Researcher: The target is the tail terminator from Marvinvirus: MAIELPAWWTEAAQKRTAALKIEDVMIALFTPLMQGVRCVYWLPTDEVTQQVLFEDSEAFLRIYRLDGEVDLDNRRCIHRVQFAGISESRNDSSRIMAFVQWVLYAYEHASYVTMPDGEKVSMRFLRETQGPFLDPQQIRDSRLVPVTVEVETSWPKGLPDPRQHLDM

The starting minibinder is: SEDEEELEELEELLEEVDTPEEFRAFYRRFNRFAKRTGGKGERVNTLRYYIDKTHSEVYERHGDGYPFRRR

A model of the two together, with the target as the first chain:
Amino acid sequence: MAIELPAWWTEAAQKRTAALKIEDVMIALFTPLMQGVRCVYWLPTDEVTQQVLFEDSEAFLRIYRLDGEVDLDNRRCIHRVQFAGISESRNDSSRIMAFVQWVLYAYEHASYVTMPDGEKVSMRFLRETQGPFLDPQQIRDSRLVPVTVEVETSWPKGLPDPRQHLDM
Amino acid sequence: SEDEEELEELEELLEEVDTPEEFRAFYRRFNRFAKRTGGKGERVNTLRYYIDKTHSEVYERHGDGYPFRRR
């Protein structure tokens, strides 16, 4: 069953693609930088063993938004995001995470991520809130090294003001 | 050229991917293309973005693995 939202919303919101979903912003950022690494928020797993399925020497960067908040006064979105490098090689998993962290540190001052449609999303790295830990159940064949960070993105622009459409 | 034609074909094929099995078959074709051609360029990088996004959407829709159970 299809949902229906007001036309004044849907017509404007179609111009907004990535600012509301931080995983898409991160995929756009990292995919062109890392050949052989798939940037995803769902891992392919074997249904029986629950192990990550690898093909050839492919690796993954798992990107998952844990939570976040909205700063109304400053018109900013804050996201707590987990990144995990995953491969069959512990060394490669570590190399992926070191690179990812270094790229994120470059956003210490707000800068842009360019989305495929040309839209620029302002992003700022705020802090690393949880450093890496090892999951003993997943160490056997690969090293999953999750790191949790907080990033700030600009409030979506060009969205309609509901006060012009509500009886308030 | 043959490479441009295959790239267009890959772009169109990705739009039809609906299942994990279809995605794996698609991705093998894409990898052969990328190894043969070098896998560089803005158009290829744009395709990589949609590949990774499609991967996530397809596996999430089919309920395969993580993080369907987190909530």

Modeller: All structures and outcomes here are computed rather than measured, with each effect judged by comparing how predicted interfaces score.

Researcher: The first step changes the binder's arginine 71 to serine, at a loop position with no stable hold on the target. What happens?

Modeller: The edit is predicted to be tolerated, and the starting design remains the template, the best design so far. Ser71 grazes target Gln82 and Phe133, and nearby binder backbone gains hydrogen bonds, without a net benefit.

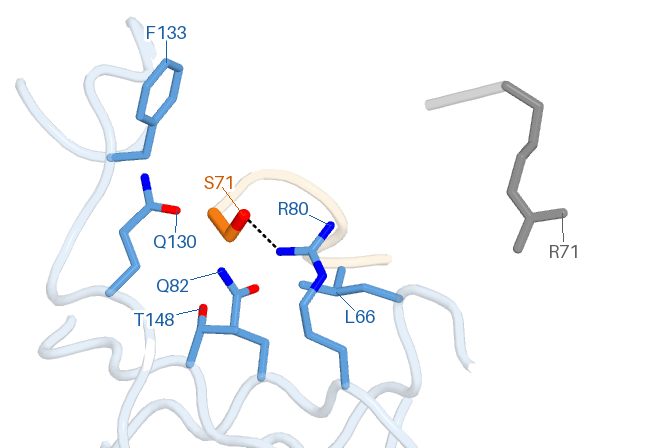
Arginine 71 to serine, with the old binder laid onto the new pose, the old side chain gray, the new one orange and target residues including Gln82 and Phe133 blue. In every panel, a dashed line is a polar contact in that particular model; a bond that most other predictions lack is treated as absent in the text.

Researcher: What about tyrosine 66 to glutamate? This loop tyrosine only brushes target Trp42, Leu43 and Arg62.

Modeller: The modelled interface improves, and this becomes the template. Glu66 forms a salt bridge with target Arg62, rests against Leu43 and hydrogen-bonds to its backbone. A charge partner for the arginine probably anchors the loop better than a loosely placed ring.

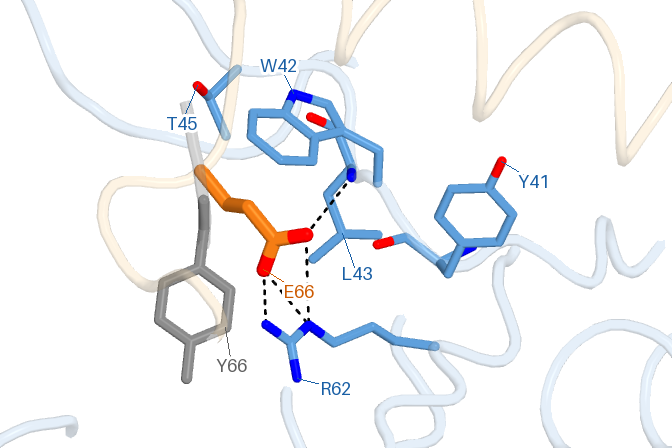
Tyrosine 66 to glutamate, with target Trp42, Leu43 and Arg62.

Researcher: In helix 3, Ser56 lies against target Tyr41 and hydrogen-bonds to its backbone. How does serine 56 to isoleucine fare?

Modeller: It is a large predicted loss and is dropped. The model cannot place this variant with confidence. Isoleucine lacks the hydroxyl and adds branched bulk, which may prevent a close approach to the target backbone.

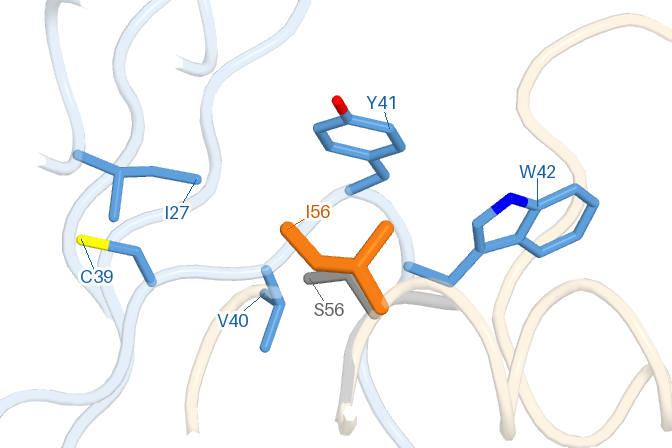
Serine 56 to isoleucine, with target Val40, Tyr41 and Trp42.

Researcher: And tyrosine 49 to serine? That helix 3 ring touches target Ile27, Ala28, Met115 and Pro116.

Modeller: The calculation strongly disfavors it, so Tyr49 stays. No reliable pose emerges. Serine is presumably too small and polar to cover this hydrophobic patch.

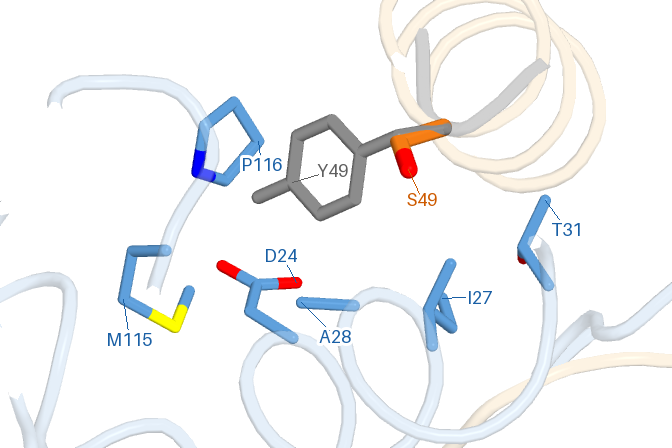
Tyrosine 49 to serine, laid onto the earlier design's pose, with target Ile27, Ala28, Met115 and Pro116.

Researcher: The next step is glutamate 66 to aspartate. The glutamate contacts target Leu43 and pairs with Arg62.

Modeller: The score is about level, and the template keeps glutamate. Asp66 retains the salt bridge and the bond to the Leu43 backbone, and also touches target Trp42. The charge seems to matter more than the side chain's length.

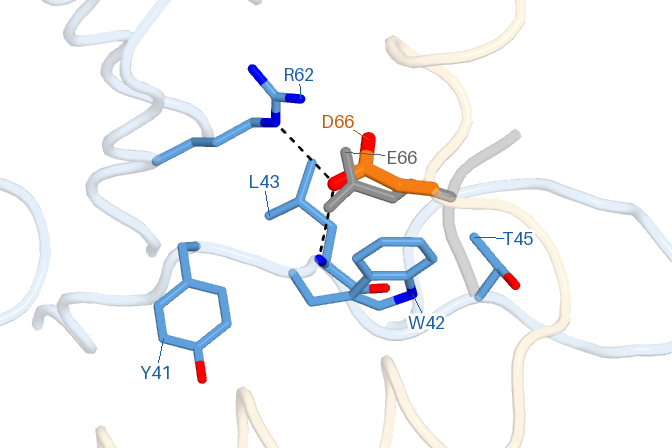
Glutamate 66 to aspartate, with target Trp42, Leu43 and Arg62.

Researcher: His55 in helix 3 lies against target Arg38, Val40 and Pro44, with hydrogen bonds to Arg38 and the Trp42 backbone. What does histidine 55 to serine do?

Modeller: It brings a predicted gain and is carried forward. Ser55 keeps only the hydrogen bond to Arg38, while binder Arg48 gains bonds to the backbone of target Thr31 and Met34. A smaller residue may let the helix settle better, though the contacts at 55 alone do not explain the gain.

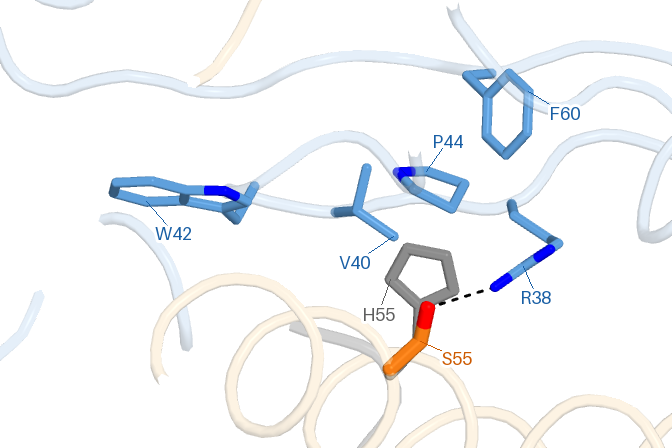
Histidine 55 to serine, with target Arg38, Val40, Trp42 and Pro44.

Researcher: One turn along, what about tyrosine 59 to phenylalanine? The tyrosine sits on target Pro44, and its backbone hydrogen-bonds to Trp42.

Modeller: The calculation finds little difference, so the template stands. Phe59 preserves both contacts and reaches target Leu53, and binder Arg24 gains a salt bridge to target Glu55. The hydroxyl appears dispensable.

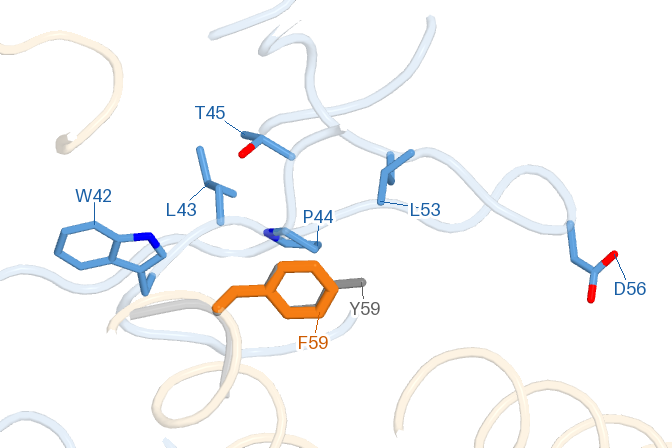
Tyrosine 59 to phenylalanine, with target Trp42, Pro44 and Leu53.

Researcher: Over in helix 2, Arg24 only skims target Leu53. Does arginine 24 to lysine matter?

Modeller: It is neutral by the score and is not kept. Lys24 rests more fully against Leu53, but one long, positive side chain apparently serves as well as the other.

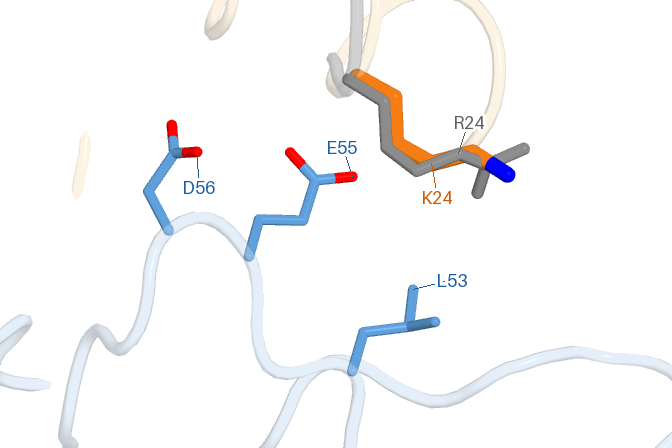
Arginine 24 to lysine, with target Leu53, Glu55 and Asp56.

Researcher: Asp52 in helix 3 touches target Arg38 and Cys39, and hydrogen-bonds to Thr31 and the Cys39 backbone. How does aspartate 52 to asparagine compare?

Modeller: It is superior by the score and joins the template. Asn52 keeps the bond to Thr31 and still touches Cys39, but loses the backbone bond and the Arg38 contact. The contacts offer no clear reason, although a neutral amide may be easier to bury here than a charged carboxylate.

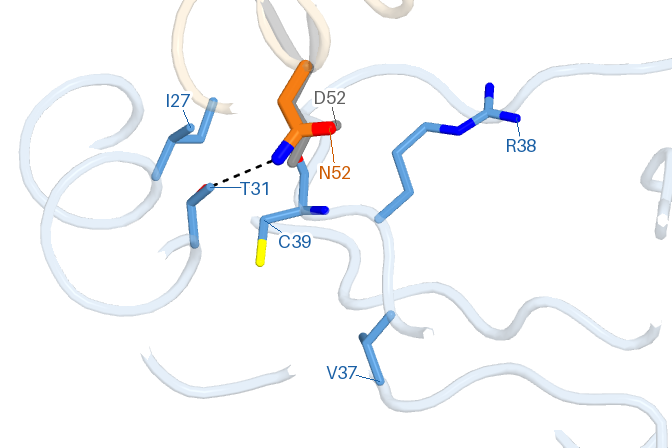
Aspartate 52 to asparagine, with target Thr31, Arg38 and Cys39.

Researcher: On this template, Ser56 still bonds to the backbone of target Tyr41. What follows from serine 56 to leucine?

Modeller: The modelled interface deteriorates sharply, and serine stays. The variant has no trustworthy placement. Like isoleucine, leucine probably brings too much bulk, and its side chain cannot form the hydrogen bond.

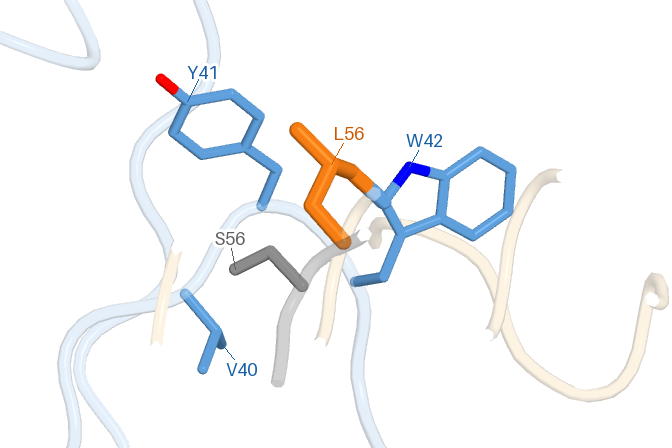
Serine 56 to leucine, with target Val40, Tyr41 and Trp42.

Researcher: And serine 56 to asparagine, at that same contact with target Tyr41?

Modeller: This is predicted to be severely damaging and is set aside. Asn56 touches target Val40 and Tyr41 and bonds to the backbone of Tyr41 and Trp42, while binder Arg69 loses its contact with Trp42. Hydrogen bonding alone seems insufficient, and the likeliest common problem at 56 is size.

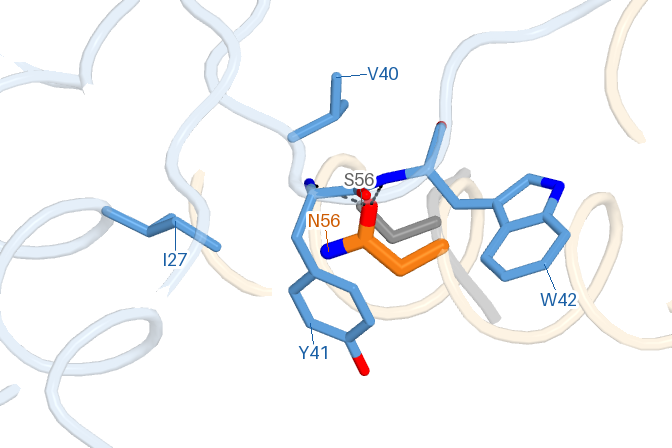
Serine 56 to asparagine, with target Ile27, Val40, Tyr41 and Trp42.

Researcher: Tyr50 in helix 3 leans on target Pro116 in the current template. What about tyrosine 50 to asparagine?

Modeller: The edit is predicted to be tolerated, leaving the template unchanged. Asn50 makes no lasting target contact, while the backbone of binder Phe68 gains a hydrogen bond to target Arg62. The ring at 50 probably contributes little.

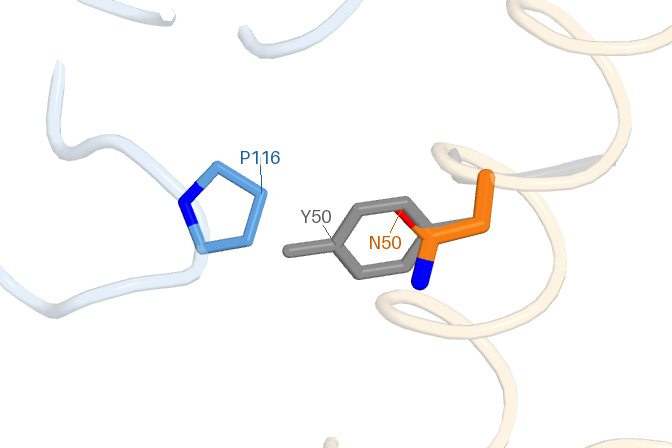
Tyrosine 50 to asparagine, with target Pro116.

Researcher: The next step is tyrosine 49 to proline, replacing the ring that covers target Ile27, Ala28, Met115 and Pro116.

Modeller: It is far inferior by the score and is discarded. Pro49 has no consistent contact, the pose shifts, and binder Phe23, Asn45 and Arg48 come away from target Arg38, Pro32 and Thr31, respectively. Proline cannot donate a backbone hydrogen bond, so it may distort helix 3 as well as uncover the patch.

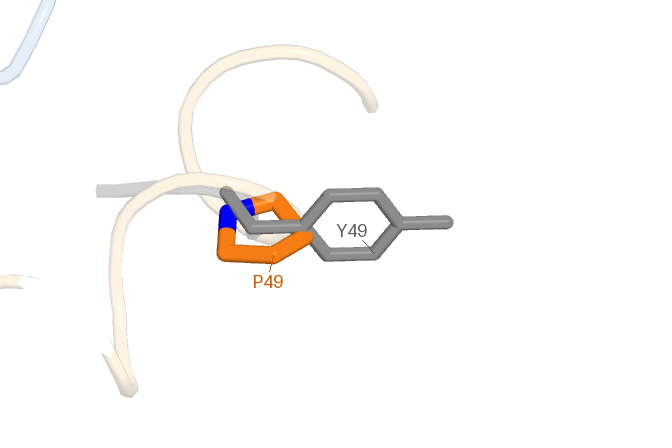
Tyrosine 49 to proline, with the old binder laid onto the new pose and no target residue near enough to draw.

Researcher: How about tyrosine 59 to isoleucine? The tyrosine now contacts target Pro44 and Leu53, with its backbone bonded to Trp42.

Modeller: The predicted loss is large, so Tyr59 remains. Ile59 touches Trp42 and Pro44 but loses Leu53 and the backbone bond, and binder Glu66 loses its salt bridge to target Arg62. Since phenylalanine is tolerated, this site probably needs a ring's reach and flat shape.

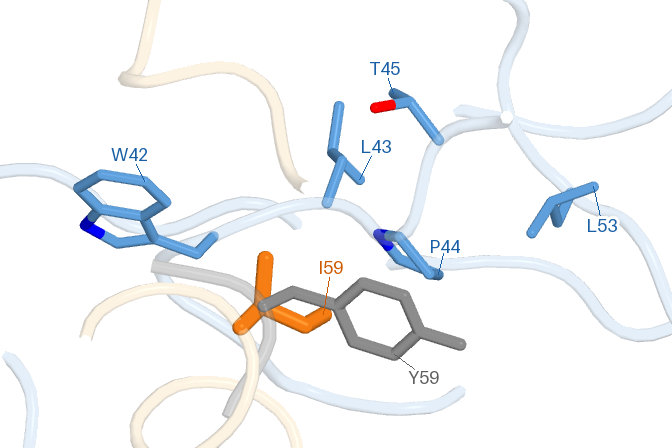
Tyrosine 59 to isoleucine, with target Trp42, Pro44 and Leu53.

Researcher: Glu66 currently lies against target Trp42 and pairs with Arg62. What does glutamate 66 to aspartate do with Ser55 and Asn52 in place?

Modeller: Again the score hardly moves, and glutamate is retained. Asp66 keeps both interactions, touches target Leu43 and bonds to its backbone. Either acid seems able to anchor the loop.

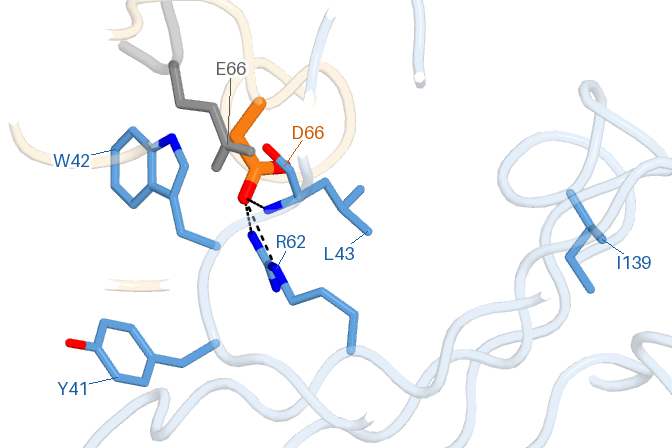
Glutamate 66 to aspartate, with target Tyr41, Trp42, Leu43 and Arg62.

Researcher: What about tyrosine 49 to isoleucine, where the ring meets target Ile27, Ala28, Met115 and Pro116?

Modeller: The modelled interface holds about level, and the template keeps tyrosine. Ile49 still touches Ala28 and Pro116, trading the other contacts for target Thr31 and Pro32. Set beside serine and proline, this suggests a need for hydrophobic bulk that fits a helix, aromatic or not.

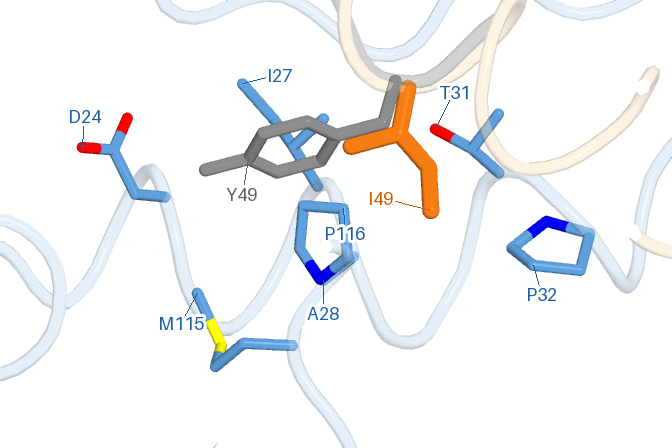
Tyrosine 49 to isoleucine, with target Ala28, Thr31, Pro32 and Pro116.

Researcher: Lys53 in helix 3 lies against target Asp24 and forms a salt bridge with it. How does lysine 53 to serine fare?

Modeller: It is disfavored by the calculation, and lysine stays. Ser53 makes only glancing contact with target Asp24 and Tyr41, so the missing charge pair is the likely cost.

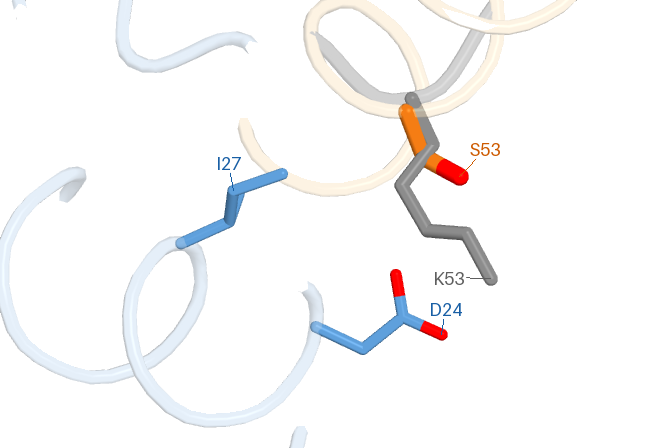
Lysine 53 to serine, with target Asp24 and Ile27.

Researcher: Which design comes out best overall?

Modeller: It combines tyrosine 66 to glutamate, histidine 55 to serine and aspartate 52 to asparagine. It is far superior to the start by the score, and its interface is predicted with confidence. Its sequence is: SEDEEELEELEELLEEVDTPEEFRAFYRRFNRFAKRTGGKGERVNTLRYYINKTSSEVYERHGDGEPFRRR

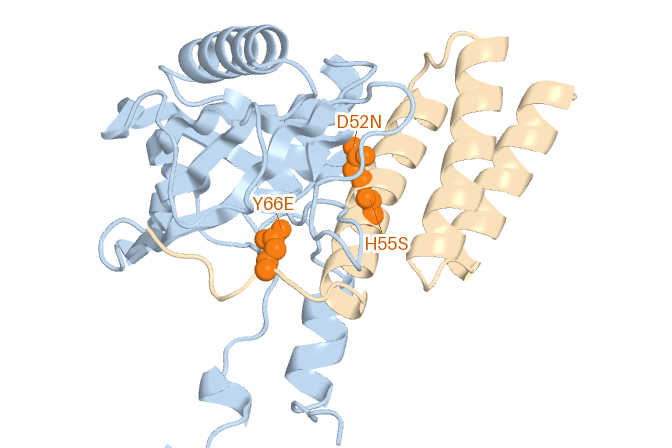
The whole final complex, with the target pale blue, the binder pale orange and the side chains that differ from the start as orange spheres.

Researcher: What does this target want from a binder?

Modeller: The predictions favor an interface carried by helix 3 and supported by the following loop. On the helix, they favor a sizeable hydrophobic residue at 49, tyrosine or isoleucine, over target Ala28 and Pro116, and an aromatic ring at 59 over target Pro44 and Leu53. Between these, they prefer neutral asparagine at 52 beside target Thr31, lysine at 53 opposite target Asp24, and small serines at 55 and 56, bonding to target Arg38 and the Tyr41 backbone. In the loop, either acid at 66 suits target Arg62.

Binder positions 24, 50 and 71 appear more forgiving, though each has only one substitution to judge by. The predictions argue against larger side chains at 56, serine or proline at 49, isoleucine in place of the ring at 59, and giving up the salt bridge at 53.